A glutamate on an exposed helix of S-adenosylmethionine decarboxylase proenzyme was the most distinctive residue of this site. It sat among other acidic side chains, next to a hydrophobic patch built around a tyrosine. The binder was an antibody Fv, numbered here sequentially along each chain. All structures and outcomes below were computed predictions, and none was measured at the bench.

Target sequence: MEYSTFGRHVAVDTWGVEFELLNDAQFLEAQLVEAAEACGATVMSVQSKQFEPQGATVLVLLSESHLSIHTYPERGFAAIDCYTCGETVDPQLAIDYLVSVLKPKKTYAKKLIRGLGELQVESPKCKLAELV

Starting design: VH: QVQLVQSGAEMKKPGASVKVSCKASGYNFLLGRLHWVRQAPGQGLEWMGWIIVVIDVTNYAQKFQDWVTMTRDTSINTAYMELRLRSDDTAVYYCARWVYISGQKVIGDWGQGTLVTVSS VL: DIQMTQSPSFLSASVGDRVTITCRASQGIGNELAWYQQKPGKAPKLLIYAASNLLRGVPSRFGGSGSGTEFTLTISSLQPEDFATYYCQQADRRPSTFGPGTKVEIK

Co-folded model of the target and the binder:
């Protein structure tokens, strides 16, 4: 790798997720840690918060950058993002894991290529068509 | 309650393969990972690798990379470890369930073990 | 790879004795260390996670301490049912590795 600043950043909105999954910070923390493991990232620390009356936020610090989720259980909605630097860890695998576990009815995703000048947006692979 | 029930003992010759099964019950099999750990007679525990069940992603210890294969069948909640055997692979082979407790990843539930004896 | 070592390899002690087992990691692992008990013919059983947290149901005579590279398991008053081999494990850095074990025999 010749650029030390290269990274991949996937942002995903998930809709139609079951309320009970999105309102459980301990469950979400466990799943984000597993997602990081699935993409080969190294977890350095985790911070989570269960909000009142509902909702959760989980932030996972990776040696390769981060993975996070913010949930709105009353809307069946979660915002997920994973940013990893370098070429060896692909954040898409972390996203694939979380989508498989949360089973949303709809997802919307964009992938940013970072650290090469102007931000480049790529279309994510169509993983849902492959899973059906 | 959580149970990991493994297949029975096997006797094999060097060069043969063995496939040990681990049937899970009492939890959602798709969540988390299963580990495989072995123990030679009179020896300590040796981690072989893990599989993340829901997306079929594996990670093997370097020592086992070229001769172990870990798979699963989610329709029957069963994980498998297949090993191409050498003369010093006699051991008890365990499957174990990863458990996330208070911010830590630990192996909390173990199968009963499967003795694989390799004799020439 | 993170190598785990334990000392002693073997110890013999009387009922009621205080027993201390040491585990060392070749690199810092914070508090990401677990202790397991294994009795003859049985699968290992988790005792302690995060270096010092006792799993629910484990007798209070067991205790763990340490961080970084050096950790201890202590049994404050050894009981006959504590005859076993004890293993430490670091679980967070790939590959996950176990210590070689400490066999405890009761006189």
């Amino acid at each position: 790798m010749e650029y030390s600043t290269f990274g991949r950043h996937v942002a995903v909105d998930t809709w139609g997720v079951e309320f009970e999954l999105l309102n459980d910070a301990q469950f979400l923390e466990a799943q984000l840690v597993e997602a990081a493991e699935a993409c080969g990232a190294t977890v350095m620390s985790v911070q989570s918060k269960q909000f009142e009356p509902q909702g959760a936020t989980v932030l996972v610090l990776l040696s390769e950058s981060h993975l996070s989720i913010h949930t709105y259980p009353e809307r069946g909605f979660a915002a997920i993002d994973c940013y990893t630097c370098g070429e060896t860890v692909d954040p898409q695998l972390a996203i694939d894991y979380l989508v498989s576990v949360l089973k949303p009815k709809k997802t919307y995703a964009k992938k940013l290529i970072r650290g090469l000048g102007e931000l480049q947006v790529e279309s994510p692979k169509c993983k849902l068509a492959e899973l059906v | 309650q959580v149970q990991l029930v493994q297949s029975g003992a096997e006797m094999k010759k060097p060069g043969a393969s063995v496939k040990v099964s681990c049937k899970a019950s009492g939890y959602n099999f798709l969540l988390g990972r299963l580990h495989w750990v072995r123990q030679a007679p009179g020896q300590g525990l040796e981690w072989m690798g893990w599989i993340i069940v829901v997306i079929d992603v594996t990670n093997y210890a370097q020592k086992f990379q070229d001769w172990v294969t870990m798979t699963r069948d989610t329709s029957i909640n069963t994980a498998y470890m297949e090993l191409r055997l050498r003369s010093d692979d006699t051991a008890v082979y365990y499957c174990a369930r990863w458990v996330y407790i208070s911010g830590q990843k630990v192996i909390g539930d173990w199968g009963q073990g499967t003795l694989v004896t390799v004799s020439s | 790879d993170i190598q785990m070592t334990q000392s002693p390899s073997f110890l013999s002690a009387s009922v009621g004795d205080r027993v201390t087992i040491t585990c060392r990691a070749s690199q810092g692992i914070g508090n990401e260390l677990a202790w397991y008990q294994q009795k003859p013919g049985k699968a290992p059983k988790l005792l302690i996670y995060a270096a010092s947290n006792l799993l629910r149901g484990v007798p209070s005579r067991f205790g763990g301490s340490g961080s970084g590279t050096e950790f201890t398991l202590t049994i404050s008053s050894l009981q006959p049912e504590d005859f076993a081999t004890y293993y430490c494990q670091q679980a967070d850095r790939r590959p996950s590795t176990f210590g070689p074990g400490t066999k405890v025999e009761i006189k």

## Variant 1: heavy-chain R33->E and I52->Y

Heavy-chain R33 formed salt bridges with target E34 and E37, while heavy-chain I52 lay against target A38 and Y97. Together, these mutations greatly decreased the predicted affinity. No reliable binding pose emerged. Charge repulsion and crowding by the tyrosine were both plausible causes, but they could not be separated.

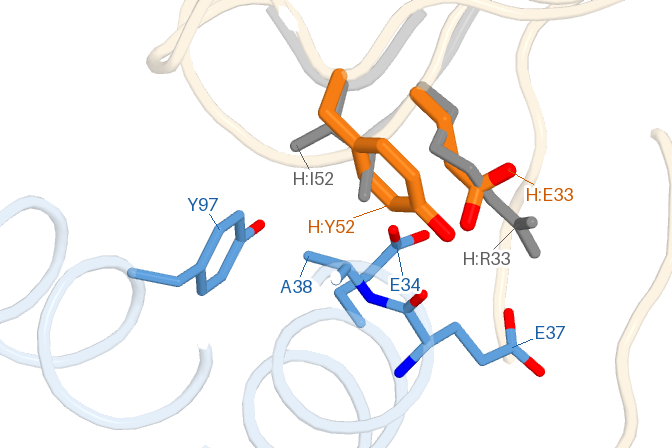
Heavy-chain R33->E and I52->Y, with old side chains in gray, new ones in orange, and target E34, E37, A38 and Y97 in blue. Each close-up shows one of several predicted models, with close polar atoms joined by dashes; the discussion ignores those that don't recur across predictions.

## Variant 2: heavy-chain V54->I

Heavy-chain V54, in CDR-H2, touched only target Y97. Relative to the starting design, V54->I was predicted to bind better. The isoleucine kept that contact and also reached target S100 and V101, so its extra carbon probably covered more of the largely hydrophobic helix face. This became the best design so far.

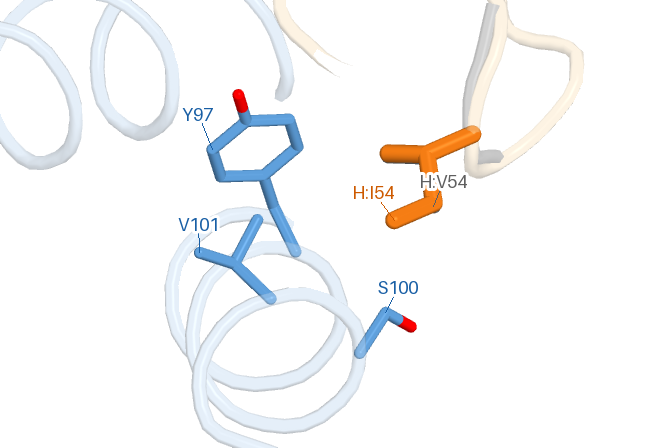
Heavy-chain V54->I beside target Y97, S100 and V101.

## Variant 3: heavy-chain I52->Y and Y100->F

Heavy-chain I52 now touched target E34, A38 and Y97. Heavy-chain Y100, in CDR-H3, hydrogen-bonded to target E29 and rested against E29, A30 and V33. My reading of the prediction was that the pair weakened binding severely. The complex could not be modelled with confidence. Phenylalanine lacked the hydrogen-bonding hydroxyl, and tyrosine may have been too bulky at position 52; either could have mattered.

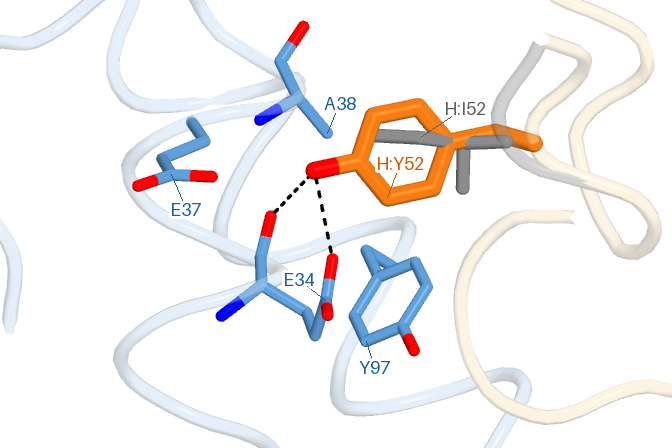
Heavy-chain I52->Y beside target E34, E37, A38 and Y97.

## Variant 4: light-chain A91->L

Light-chain A91, in CDR-L3, had no consistent contact with the target. With A91->L, predicted binding dropped. Leucine made no lasting contact either, and heavy-chain R33 and I52 lost their packing against target E34. The larger side chain may have nudged the neighboring loops.

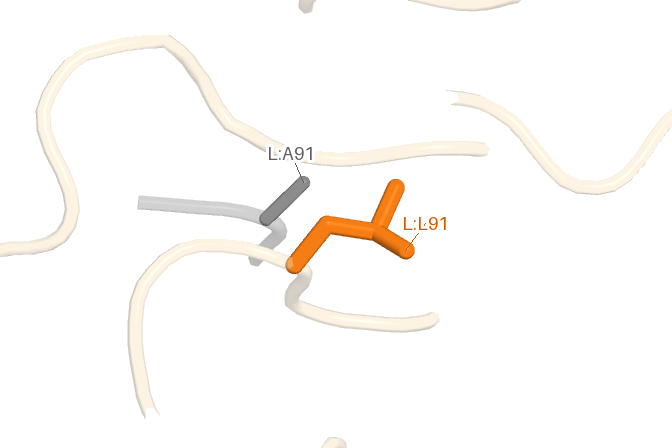
Light-chain A91->L, with no target residue near enough to draw.

## Variant 5: heavy-chain W98->K

Heavy-chain W98, in CDR-H3, leaned on target E34. Built from the best design so far, the W98->K variant was modelled as much the weaker binder. Lysine did not engage the target despite the nearby acids. Heavy-chain I52 also lost target E34, and light-chain R94 lost a salt bridge to target E37, suggesting that the tryptophan ring had supported the surrounding interface.

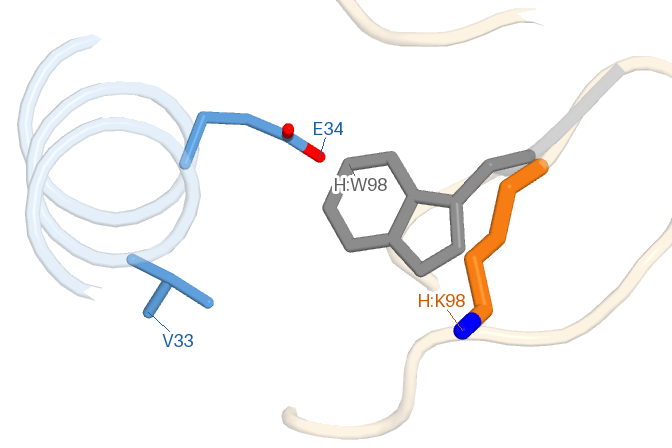
Heavy-chain W98->K near target V33 and E34.

## Variant 6: heavy-chain G32->K and Y100->H

Heavy-chain G32, in CDR-H1, only grazed target E34 and Y97, while heavy-chain Y100 covered target E29, A30 and V33. The short version for this pair: far worse predicted binding. The Fv found no convincing placement. Lysine may not have fitted in the glycine's space, or histidine may have been a poor substitute for the longer tyrosine.

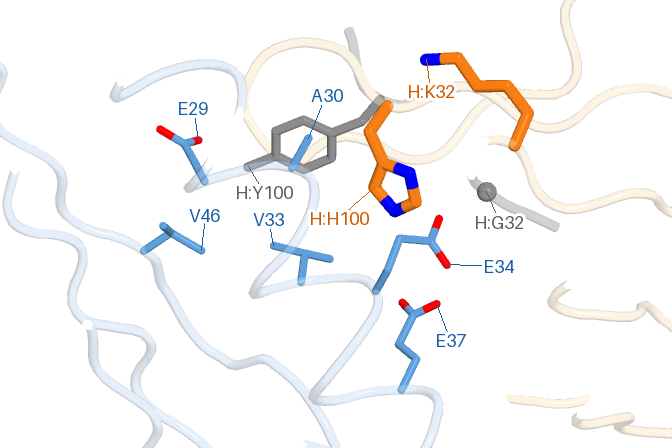
Heavy-chain G32->K and Y100->H with target E29, A30, V33, E34, E37 and V46.

## Variant 7: heavy-chain R33->K

Heavy-chain R33, in CDR-H1, both packed against and paired with target E34 and E37. The R33->K change sharply decreased the computed affinity. Lysine kept the salt bridges but no longer packed against E37, although heavy-chain K105 began to. Heavy-chain I52 lost target E34, and light-chain R94 lost its bridge to target E37. Charge alone seemed insufficient, perhaps because arginine's broad guanidinium group organized this cluster.

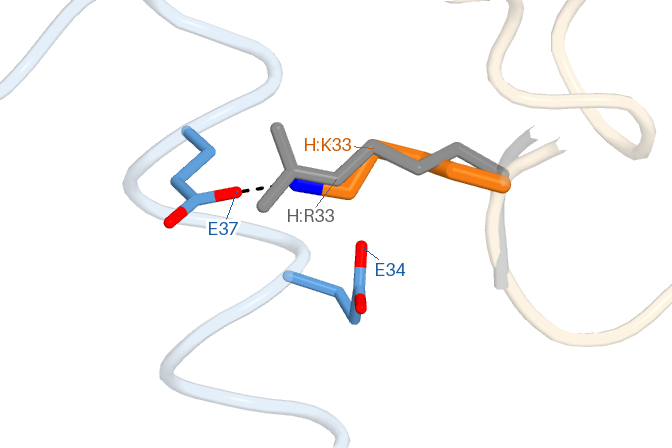
Heavy-chain R33->K facing target E34 and E37.

## Variant 8: light-chain R94->L

Light-chain R94, in CDR-L3, bridged to target E37, hydrogen-bonded to the backbone of target G40 and A41, and lay against G40. Relative to the best design so far, R94->L was expected to bind worse. Leucine held none of these contacts, and heavy-chain R33 and I52 stopped packing against target E34. The exposed loop backbone probably needed a hydrogen-bond donor.

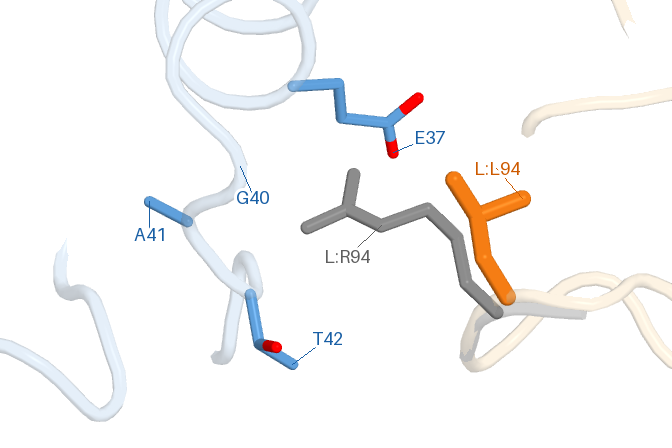
Light-chain R94->L near target E37, G40, A41 and T42.

## Variant 9: heavy-chain R33->D

This mutation replaced the arginine paired with target E34 and E37 by aspartate. Going by the prediction, R33->D weakened binding drastically. No dependable pose remained. A short acidic side chain would have forfeited the salt bridges and probably repelled the glutamates.

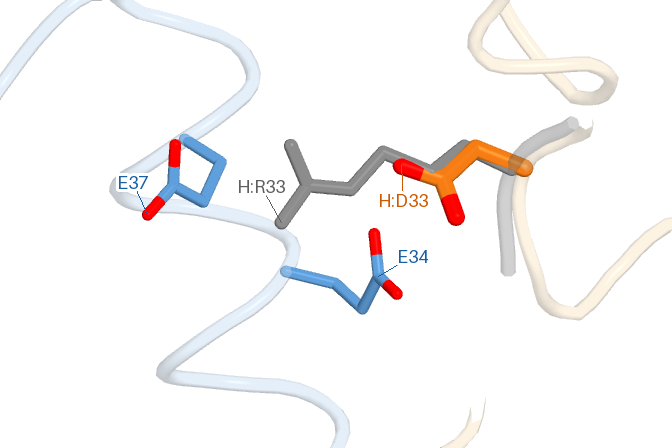
Heavy-chain R33->D facing target E34 and E37.

## Variant 10: heavy-chain W98->F and Y100->S

Heavy-chain W98 touched target E34, and heavy-chain Y100 touched target E29, A30 and V33. Given both mutations, modelled binding fell steeply. Neither new residue stayed in contact, and heavy-chain R33 and I52 lost their packing on target E34. Heavy-chain G32 gained a backbone hydrogen bond to target Y97, and heavy-chain K105 settled against target E37, but these apparently could not make up for the lost aromatic surface.

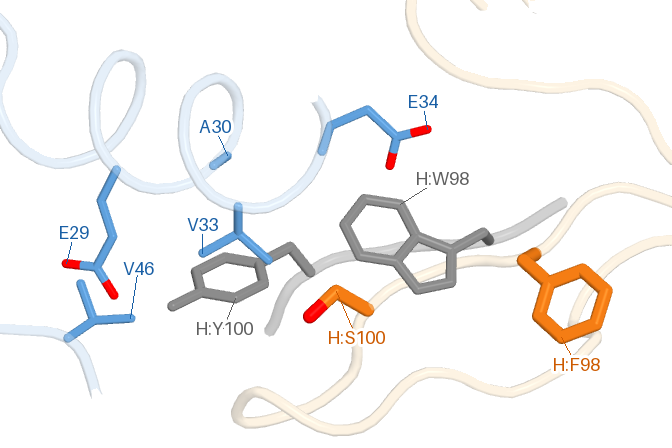
Heavy-chain W98->F and Y100->S with target E29, A30, V33, E34 and V46.

## Variant 11: heavy-chain R33->Y and K105->R

Heavy-chain R33 paired with target E34 and E37, while heavy-chain K105, in CDR-H3, touched target V33 and bridged to E37. Made from the best design so far, this variant was by far the weaker predicted binder. Its pose was too uncertain to interpret. The other mutations at position 33 made the lost arginine my main suspect, though K105->R was never tried alone.

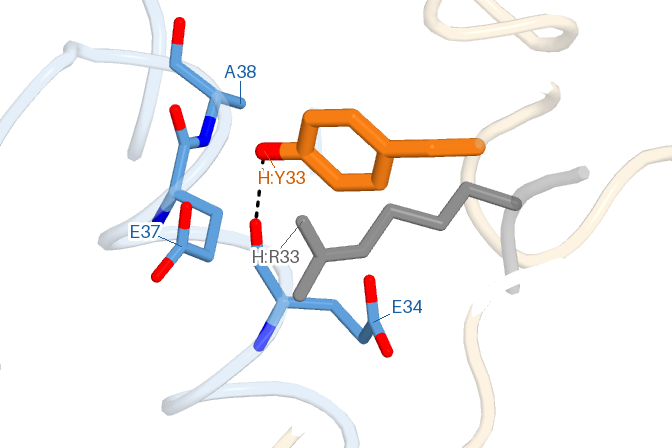
Heavy-chain R33->Y beside target E34, E37 and A38.

## Variant 12: heavy-chain I52->K and I101->E

Heavy-chain I52, in CDR-H2, nestled against target E34, A38 and Y97, whereas heavy-chain I101, in CDR-H3, had no regular target partner. In short: much worse expected binding. No trustworthy complex emerged. Burying a lysine in the hydrophobic patch could have been costly, as could adding a glutamate near an acidic surface.

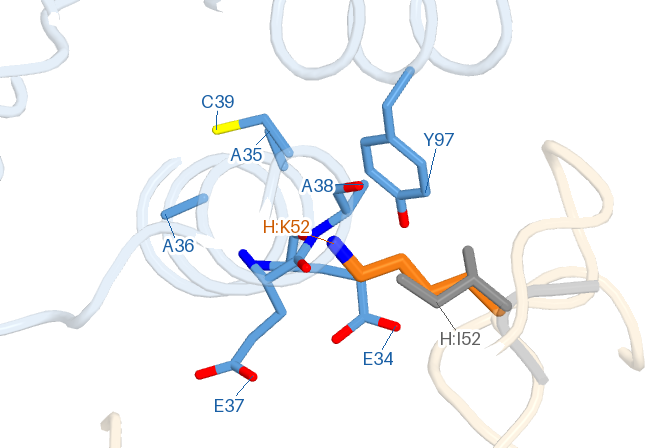
Heavy-chain I52->K, laid onto the earlier design's pose, with target E34 through C39 and Y97.

## Variant 13: heavy-chain G103->K and V106->F

In CDR-H3, heavy-chain G103 just brushed target E29, and heavy-chain V106 made no stable target contact. Together, the changes increased the predicted affinity. K103 formed a salt bridge and a backbone hydrogen bond with target E29, and packed against E29 and V46. F106 did not engage the target. Elsewhere, heavy-chain V57 reached target A38, and heavy-chain K105 lost its bridge to target E37.

The lysine's charge and long stem seemed well suited to this spot, but an indirect contribution from F106 could not be excluded. Both mutations were carried forward.

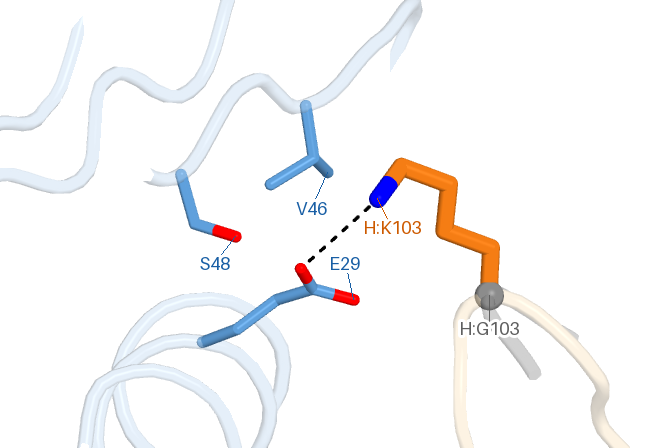
Heavy-chain G103->K with target E29, V46 and S48.

## Variant 14: heavy-chain S102->N

Heavy-chain S102, next to the new lysine, skimmed target Q26 and E29. Relative to the best design so far, S102->N was predicted to bind worse. Asparagine found no steady partner, and heavy-chain K103 lost its packing against target E29 and V46, although heavy-chain K105 regained its bridge to target E37. The mutation may have shifted the loop tip.

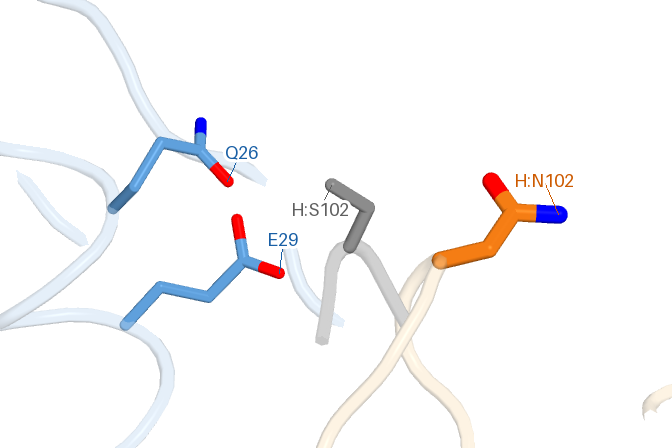
Heavy-chain S102->N near target Q26 and E29.

## The resulting design

The overall best was variant 13, carrying heavy-chain V54->I, G103->K and V106->F. Its interface was modelled confidently, and it was predicted to bind far better than the starting design.

Final design: VH: QVQLVQSGAEMKKPGASVKVSCKASGYNFLLGRLHWVRQAPGQGLEWMGWIIVIIDVTNYAQKFQDWVTMTRDTSINTAYMELRLRSDDTAVYYCARWVYISKQKFIGDWGQGTLVTVSS VL: DIQMTQSPSFLSASVGDRVTITCRASQGIGNELAWYQQKPGKAPKLLIYAASNLLRGVPSRFGGSGSGTEFTLTISSLQPEDFATYYCQQADRRPSTFGPGTKVEIK

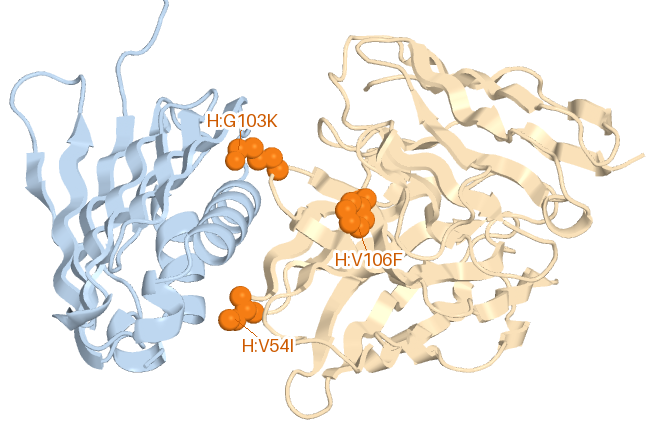
The whole final complex, with the target in pale blue, the binder in pale orange, and side chains that differ from the start as orange spheres.

## What this target wanted

Along the acidic helix, the predictions favored well-placed positive charges: arginine at heavy-chain 33 for target E34 and E37, and arginine at light-chain 94 for target E37 and the adjoining loop backbone. They also favored lysine at heavy-chain 103 against target E29, though it was tested only alongside heavy-chain F106.

Around target A38, Y97 and V101, the preferred design used aliphatic side chains at heavy-chain 31, 52, 54, 55 and 57, with isoleucine ahead of valine at 54. It kept the large aromatics at heavy-chain W98 and Y100, although Y100, like I52, was never mutated alone.

The predictions argued against replacing heavy-chain R33, even with lysine, and against swapping heavy-chain W98 for lysine or light-chain R94 for leucine. They also disfavored the larger residues tried at light-chain A91 and heavy-chain S102, where mutations with little direct reach to the target cost other residues their contacts.